# Side-chain chemistry at an antibody interface with PRTRC system protein C

A binding site built largely from loops poses a mixed chemical problem. On PRTRC system protein C from Halieaceae, acidic and basic side chains lie among hydrophobic ones and exposed backbone groups, so a binder must bury nonpolar surface without leaving polar atoms unpaired. The binder here was an antibody Fv. All structures and binding outcomes below were predicted by computation, and none was measured in an assay.

Target sequence (possibly one domain of the protein): MAKQLQRVFVAGRLRIEDEHPRLDAEAAWKRMSSRYPHLRRAIVHDGTVRGGVLEIPLETPPAKTNG

Starting Fv: VH: QVQLQQSGAELVKPGASVKISCKASGYTSTNFYINWVKQRPGKGLEWIGQILLLNGSTNYNGKFKGKATLTADKSSSTAYMQFSSLTSEDSAVYFCARENLSSAYLFVYWGQGTTLTVSS VL: DIQMTQTTSSLSASLGDRVSISCRASQDIKKDLNWYQQKPDGTVKLLIHYADILRSGVPSRFSGSGFGTDYSLTITNLEQEDIATYFCQQYDSDPYTFGAGTKLEIK

Structure prediction before any mutation:
Amino acid sequence: MAKQLQRVFVAGRLRIEDEHPRLDAEAAWKRMSSRYPHLRRAIVHDGTVRGGVLEIPLETPPAKTNG
Amino acid sequence: QVQLQQSGAELVKPGASVKISCKASGYTSTNFYINWVKQRPGKGLEWIGQILLLNGSTNYNGKFKGKATLTADKSSSTAYMQFSSLTSEDSAVYFCARENLSSAYLFVYWGQGTTLTVSS
Amino acid sequence: DIQMTQTTSSLSASLGDRVSISCRASQDIKKDLNWYQQKPDGTVKLLIHYADILRSGVPSRFSGSGFGTDYSLTITNLEQEDIATYFCQQYDSDPYTFGAGTKLEIK
């Protein structure tokens, strides 16, 4: 059975630790997003494993990002 | 869009070996497990095991250890399940299903199934 | 292993009906439960995860409930396309285990 990696949501400079490890990442973010109004409608991308942590990018739909 | 394409139906004799493939397309990451599930009529679903495409790590249902061997080719995004010493009890439809690391425990995308018939 | 029991193997109902499909775990699974739909052609779709969270694109007439050992899938306003076999699956402990399925037929 899969082991749950620690998940961290990433948006530019922000790194936000996951609080709902039993949910899929999109559902977890939806529950946390009230605390981050500028990211409420963010697209939750598939993550990349770095240093044993799953880093999950958040992308704001209307914004053009420059890294 | 994610698709899982399984190899075609197999008809084999008892005692033989068979290798079933599951090719993932429409997804460039290897951050996912391919899970294998057995379905016999009236018996529901049984989880066989899983393989992580990223590094080839496997987890098996103890019931299927020694019966099934899971491998993967990361470069082609293809997982394989090999059975040995087949008996009539191995006749079933076998599914592969994808479980992303970002959404552990969820079998979101399923292959079409591969029918295996073990018959004399 | 955690046994998942779907007591009803087959269920017959009319269009527009409300039905509930039961799933019982042999121990507390802490809502770590998914529901899958298998259509007659064999295709499988995840409907609900974590006992009661509906997947995107699944009609709202599907809902899940439960905690502890007792869980259910409820379908309201049954439609012809709901002819399928429904499986529960726990992910609280290794190995993943499934119920035997409940086949829904519409008469």

Residues are numbered sequentially along each chain, not by an antibody convention. In the starting model, the Fv enclosed the target's N-terminal Met1 and Ala2, met its Arg22–Asp24 loop mainly through the light chain, and reached its Asp46–Gly47 loop through CDR-H1. Each variant was made from, and compared with, the current lead, initially the starting Fv.

## CDR-H3 and the neighbouring loops

The first variant had threonine in place of heavy-chain Ser102 and phenylalanine in place of heavy-chain Tyr105, both in CDR-H3, with asparagine in place of light-chain Asp32 in CDR-L1. Predicted affinity increased, and it became the current lead. Thr102 kept the serine's backbone hydrogen bond to target Arg7, added hydrogen bonds to Asp46 and the backbones of Ala25 and Gly47, and rested against Asp46 and Ile56. Phe105 gave up a hydrogen bond to the target's Gln4 backbone and lay against Gln4 and Arg22, while Asn32 still touched Arg22 but lost the salt bridge. Threonine's pairing of hydroxyl and methyl plausibly suited its partly polar niche, although no substitution was isolated.

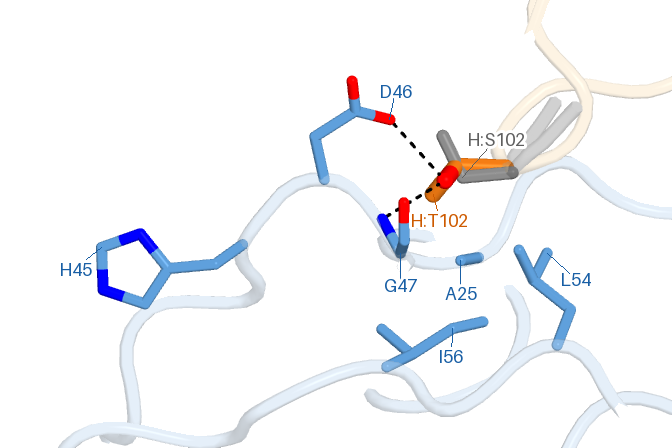
Threonine in place of heavy-chain Ser102 near target Ala25, Asp46, Gly47 and Ile56, with the old side chain gray, the new one orange and target residues blue. Here and below, any dashes link polar atoms that lie close in one sampled model; a bond that most other predictions lack is treated as absent in the text.

Isoleucine in place of heavy-chain Leu101 and lysine in place of heavy-chain Ala104, both in CDR-H3, were combined with valine in place of light-chain Arg55 in CDR-L2. Computed binding went down sharply. In the lead, Leu101 lay against target Leu54, Ala104 grazed Gln4 and Arg7, and Arg55 formed a salt bridge with Asp24. The variant could not be placed reliably, so losing that bridge and bringing lysine near Arg7 were only possible causes.

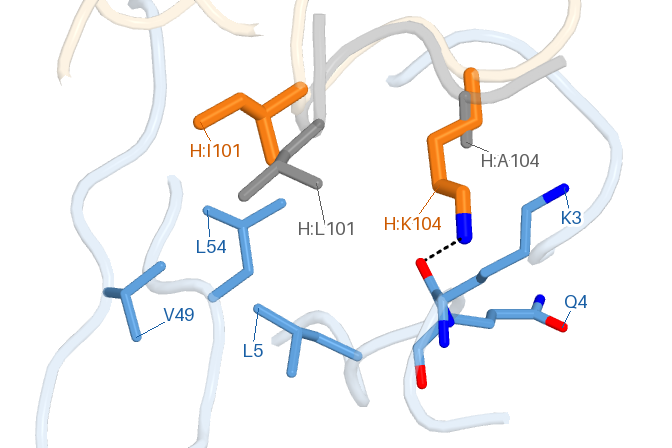
Lysine in place of heavy-chain Ala104 and isoleucine in place of Leu101, with target Gln4, Leu5, Val49 and Leu54.

Another variant carried threonine in place of heavy-chain Ser29 in CDR-H1, with alanine in place of Asn100 and leucine in place of Thr102 in CDR-H3. Predicted affinity decreased. Thr29 brushed target Asp46 as the serine had, whereas Ala100 lost even that faint contact. Leu102 kept the backbone bonds to Arg7 and Ala25 and touched Ala25 and Ile56, but no longer bonded to Asp46 or Gly47. The missing hydroxyl was a likely contributor.

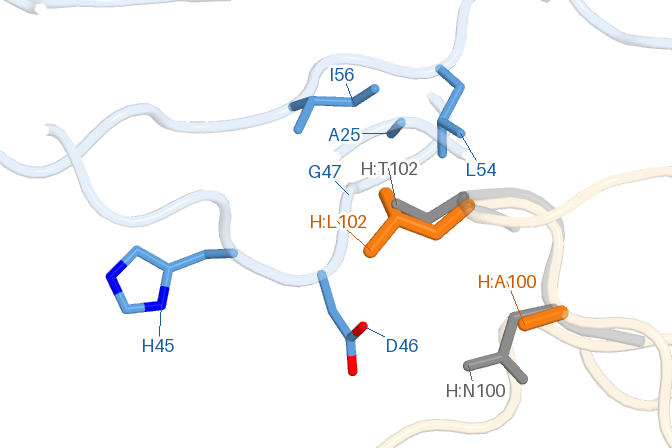
Leucine in place of heavy-chain Thr102 and alanine in place of Asn100, with target Ala25, Asp46, Gly47 and Ile56.

## The light-chain edges

Tyrosine in place of light-chain Asp94, in CDR-L3, left computed binding about the same and was not retained. The aspartate had only skimmed target Met1. The ring settled against Ala2, and nearby binder residues gained contacts with Met1 and Ala2, but the added contact brought no predicted benefit.

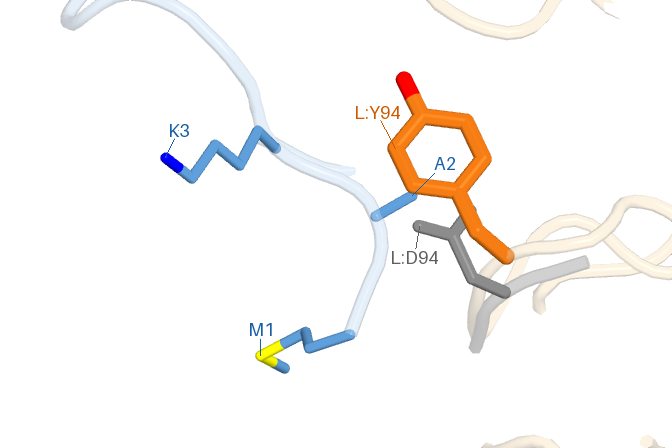
Tyrosine in place of light-chain Asp94, with target Met1, Ala2 and Lys3.

Glycine in place of light-chain Arg55 was expected to hurt binding. The salt bridge to target Asp24 disappeared, and glycine made no lasting contact. This single substitution suggested that the carboxylate benefited from a positive partner, although glycine may also have loosened CDR-L2.

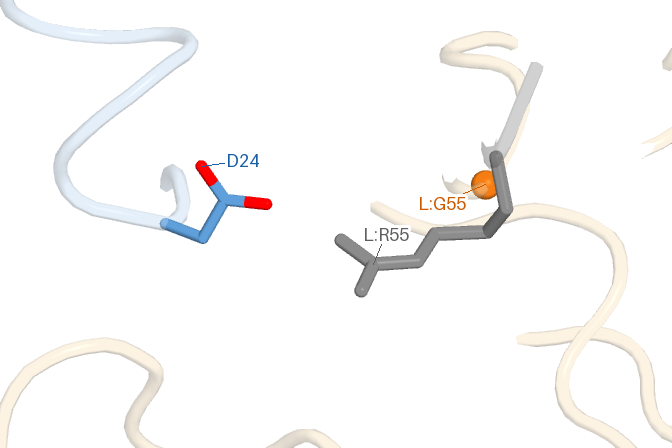
Glycine in place of light-chain Arg55, with target Asp24.

## The surface around target Gln4 and Arg22

With leucine in place of heavy-chain Phe105, predicted affinity decreased steeply. The phenyl ring had lain against target Gln4 and Arg22, and no dependable arrangement emerged without it. A flat aromatic face can stack with amide and guanidinium groups in a way that leucine cannot.

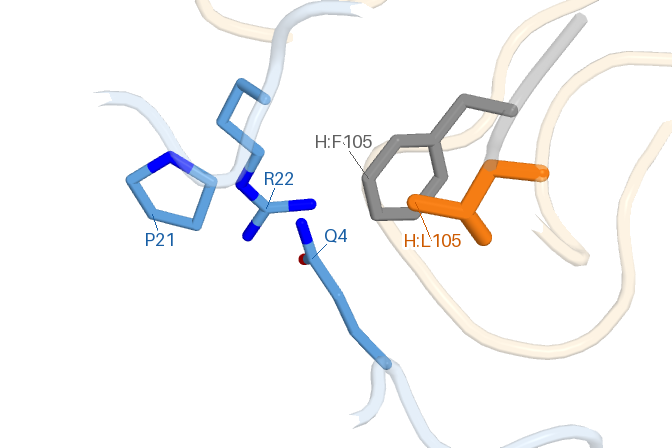
Leucine in place of heavy-chain Phe105, with target Gln4, Pro21 and Arg22.

Valine in place of heavy-chain Phe105 also produced a large fall in computed binding. The complex was again unresolved. Shorter and branched close to the backbone, valine probably could not span target Gln4 and Arg22, and hydrophobicity alone appeared insufficient here.

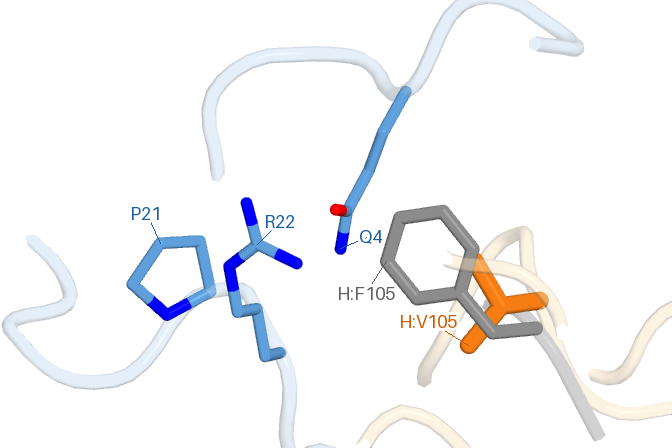
Valine in place of heavy-chain Phe105, with target Gln4, Pro21 and Arg22.

## Contacts across both chains

Arginine in place of heavy-chain Thr102 was joined by arginine in place of light-chain Ile53, in CDR-L2, and tyrosine in place of light-chain Asp94. The set was expected to hurt binding severely. No trustworthy model showed the new contacts. Arginine may have been too large for the threonine's niche between target Asp46 and Ile56, and Ile53 had lain near target Arg31, where another positive charge could be repelled. Tyr94 alone had been neutral, which cast suspicion on the arginines.

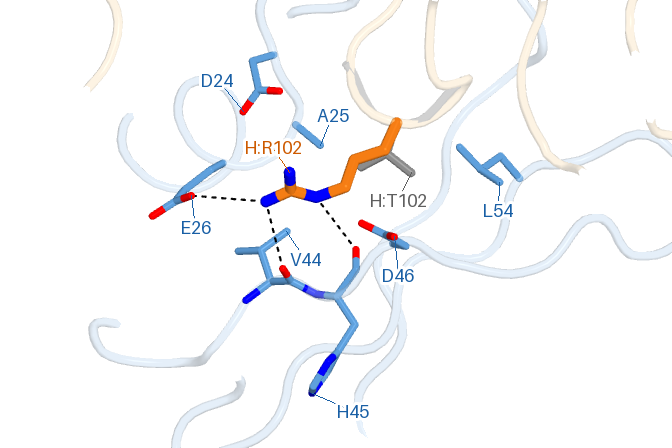
Arginine in place of heavy-chain Thr102, with target Asp24, Ala25, His45 and Asp46.

Lysine in place of light-chain Tyr91, in CDR-L3, greatly decreased predicted affinity. The tyrosine had lain against target Arg22 and hydrogen-bonded to it through both side chain and backbone. The variant's position was uncertain, but exchanging a ring for a flexible cation beside an arginine offered a reasonable explanation.

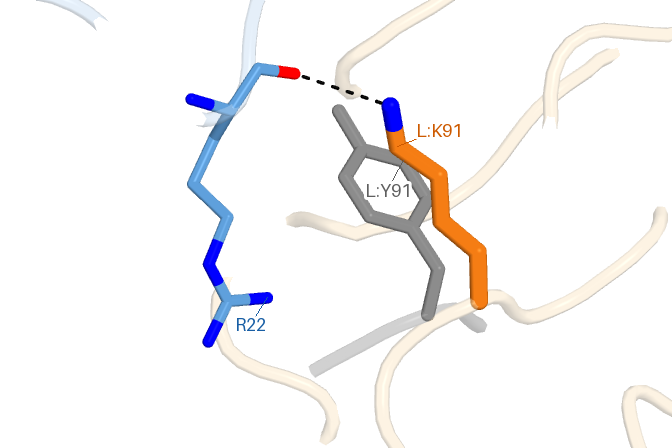
Lysine in place of light-chain Tyr91, with target Arg22.

A heavy-chain variant combined phenylalanine in place of Leu54, in CDR-H2, with leucine in place of both Asn100 and Phe105. Computed binding went down. In the lead, these residues had met target Val49, Asp46 (faintly), and Gln4 and Arg22, respectively, but their replacements could not be located with confidence. Leu105 had already been unfavorable alone, so little could be inferred about the others.

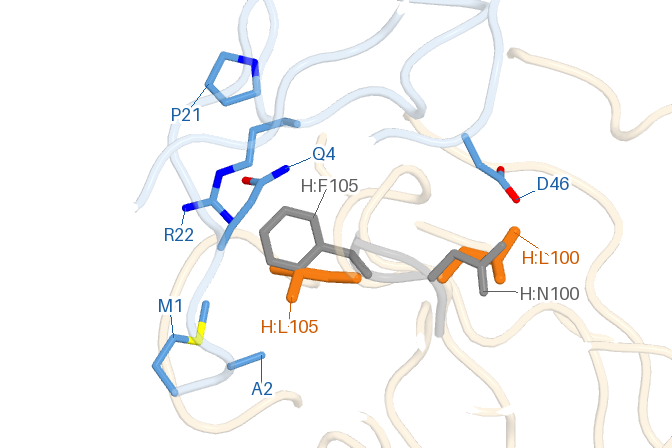
Leucine in place of heavy-chain Phe105 and Asn100, with target Gln4, Arg22 and Asp46.

Asparagine in place of heavy-chain Ser103, in CDR-H3, came with glycine in place of light-chain framework His49 and glutamine in place of light-chain Tyr91. Predicted affinity decreased markedly. Ser103 and His49 had made only glancing contact around target Asp24, whereas Tyr91 had gripped Arg22. No settled complex was obtained. Loss of the tyrosine was a plausible cause, consistent with the lysine variant, but the effects could not be separated.

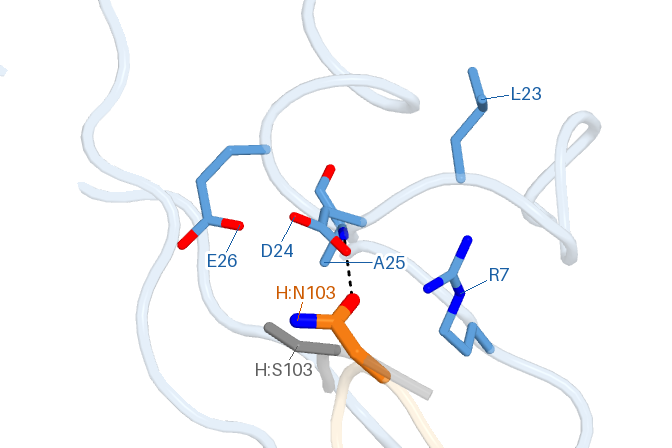
Asparagine in place of heavy-chain Ser103, with target Arg7, Asp24 and Ala25.

Glutamine in place of heavy-chain Asn31, in CDR-H1, was combined with tyrosine in place of heavy-chain Phe105 and glutamine in place of light-chain Asp92, in CDR-L3. Computed binding went up, making this the current lead. Where Asn31 had bonded to the target's Gly47 backbone, the longer Gln31 touched Thr48 and reached the Val49 backbone. The restored Tyr105 lay against target Met1, Ala2 and Arg22 and hydrogen-bonded to Gln4, while Gln92 preserved a backbone bond to Arg22. Either the longer amide or the hydroxyl could have contributed.

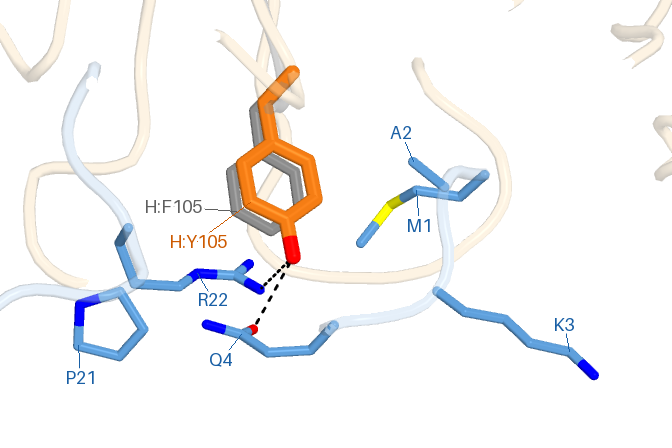
Tyrosine in place of heavy-chain Phe105, with target Met1, Ala2, Gln4 and Arg22.

## Around the target's Arg22–Asp24 loop

Tryptophan in place of heavy-chain Tyr33 (CDR-H1), arginine in place of heavy-chain Leu106 (CDR-H3) and leucine in place of light-chain Asn32 were introduced together. They were expected to hurt binding badly. The original residues had touched target Ala2, Asp24 and Arg22, respectively, and the variant had no well-defined placement. Arginine might have paired with Asp24, but the added bulk may have crowded the interface.

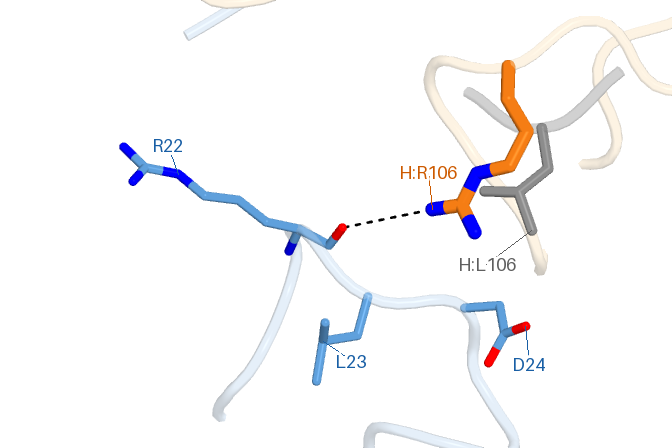
Arginine in place of heavy-chain Leu106, with target Arg22, Leu23 and Asp24.

Methionine in place of heavy-chain Leu101 accompanied tyrosine in place of light-chain His49 and glutamate in place of light-chain Tyr50, in CDR-L2. Computed binding dropped heavily. The lead's residues had rested against target Leu54, Asp24 and Leu23, respectively, and the new contacts could not be established. Glutamate would have covered Leu23 poorly and brought negative charge near Asp24, though its role was not isolated.

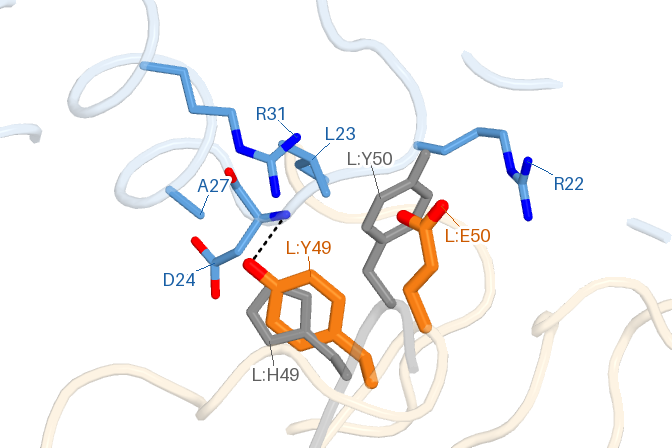
Tyrosine in place of light-chain His49 and glutamate in place of Tyr50, with target Arg22, Leu23 and Asp24.

## CDR-H3 and the pocket for the target's N-terminus

Proline in place of heavy-chain Leu101 decreased predicted affinity. It still touched target Leu54, and heavy-chain Gln31 gained contact with Val49, while heavy-chain Tyr105 lost its hydrogen bond to Gln4. These shifts did not clearly explain the result. Proline's constrained backbone may have strained CDR-H3.

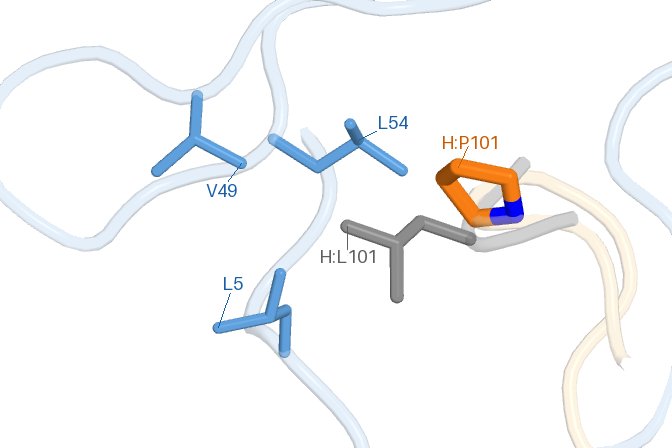
Proline in place of heavy-chain Leu101, with target Leu5, Val49 and Leu54.

Tyrosine in place of light-chain Asp94 was then made in the current lead, and computed binding went down. Here the aspartate had lain against target Met1 and hydrogen-bonded to its backbone. The ring met Ala2 instead, heavy-chain Trp47 and Gln50 lost contacts with Met1, and heavy-chain Tyr33 lost Ala2. Gains elsewhere did not compensate. The substitution had probably been neutral earlier because Asp94 was then scarcely engaged.

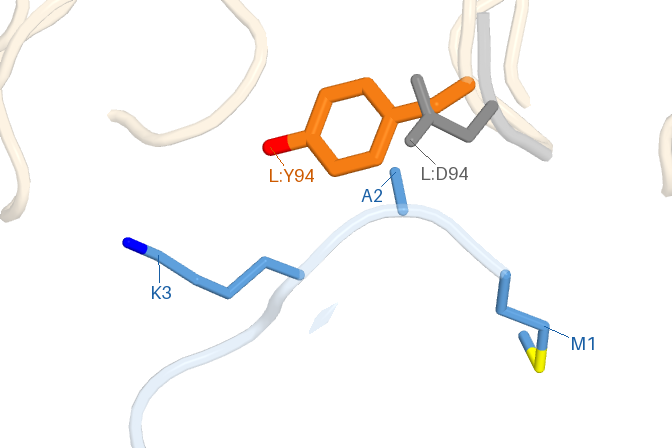
Tyrosine in place of light-chain Asp94, with target Met1, Ala2 and Lys3.

Asparagine in place of heavy-chain Ser103, this time alone, was expected to help, and the variant became the current lead. The serine had hydrogen-bonded to target Asp24, whereas asparagine lay along that residue and reached the Ala25 backbone. Heavy-chain Asn100 also bonded to target Asp46, and light-chain His49 to the Asp24 backbone, although heavy-chain Tyr105 lost its bond to Gln4 and Leu106 its contact with Asp24. The amide's extra reach probably seated the loop better, suggesting that the earlier loss with Asn103 arose from the accompanying substitutions.

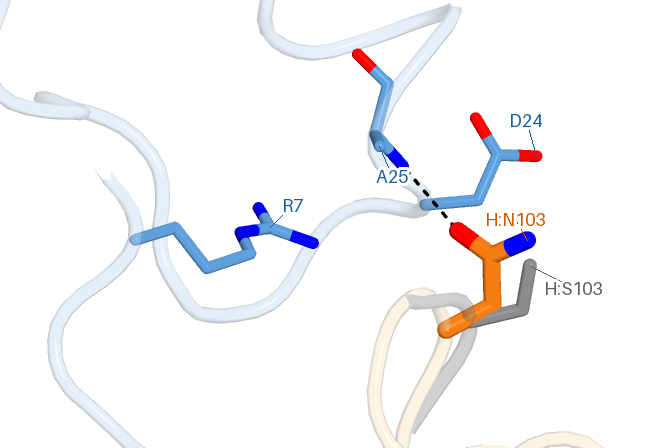
Asparagine in place of heavy-chain Ser103, with target Arg7, Asp24 and Ala25.

Phenylalanine in place of heavy-chain Leu52, in CDR-H2, was combined with proline in place of heavy-chain Leu101 and tyrosine in place of light-chain Asp94. Predicted affinity decreased. Phe52 reached target Leu5 from a previously idle position, and Pro101 met Leu5 and Leu54 more closely than leucine had. However, Tyr94 touched Met1 without the aspartate's hydrogen bond, and heavy-chain Gln31, Tyr33 and Trp47 lost contacts. The added nonpolar contact apparently did not offset substitutions that had each been unfavorable in the preceding lead.

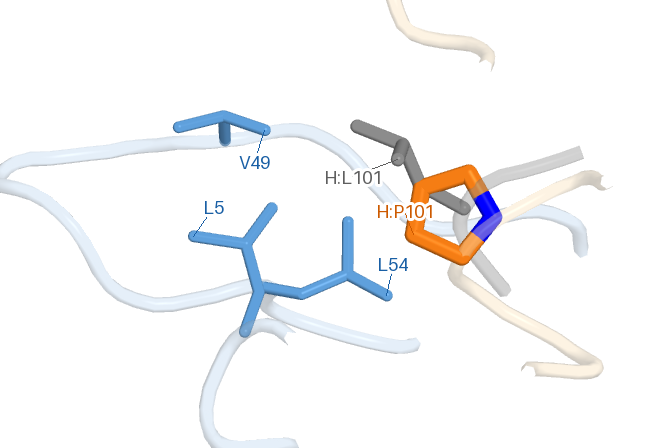
Proline in place of heavy-chain Leu101, with target Leu5, Val49 and Leu54.

## The resulting interface

The best design overall was the lead that acquired heavy-chain Asn103. It also differed from the start by heavy-chain Gln31 and Thr102 and light-chain Asn32 and Gln92. Its predicted binding was far better than the starting Fv's, with moderate confidence in the modelled interface.

Final Fv: VH: QVQLQQSGAELVKPGASVKISCKASGYTSTQFYINWVKQRPGKGLEWIGQILLLNGSTNYNGKFKGKATLTADKSSSTAYMQFSSLTSEDSAVYFCARENLTNAYLFVYWGQGTTLTVSS VL: DIQMTQTTSSLSASLGDRVSISCRASQDIKKNLNWYQQKPDGTVKLLIHYADILRSGVPSRFSGSGFGTDYSLTITNLEQEDIATYFCQQYQSDPYTFGAGTKLEIK

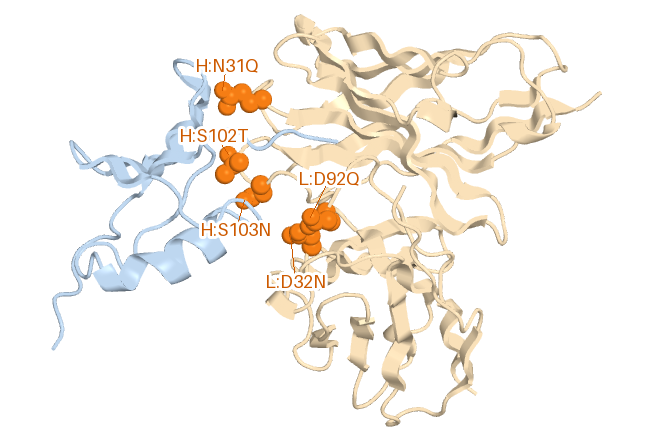
The whole final complex, with the target pale blue, the binder pale orange and side chains that differ from the start as orange spheres.

The predictions favored aromatic rings at heavy-chain 105 and light-chain 91, beside target Arg22, and a positive residue at light-chain 55, opposite Asp24. They favored compact polar side chains in CDR-H3: asparagine at 103 for the target's Ala25 backbone and, less directly shown, threonine at 102 for Asp46, Gly47 and Ile56. Heavy-chain Gln31 reached the target's Gly47 and Val49 backbone but was never tested alone. Target Met1 was best left enclosed by heavy-chain Trp47 and Gln50 and light-chain Asp94 and Tyr96.

The predictions disfavored aliphatic residues at heavy-chain 105, proline at heavy-chain 101, lysine at light-chain 91, removal of light-chain Arg55, and tyrosine at light-chain 94 once the aspartate held Met1. Long cationic side chains in CDR-H3 were also suspect, although they appeared only in combinations.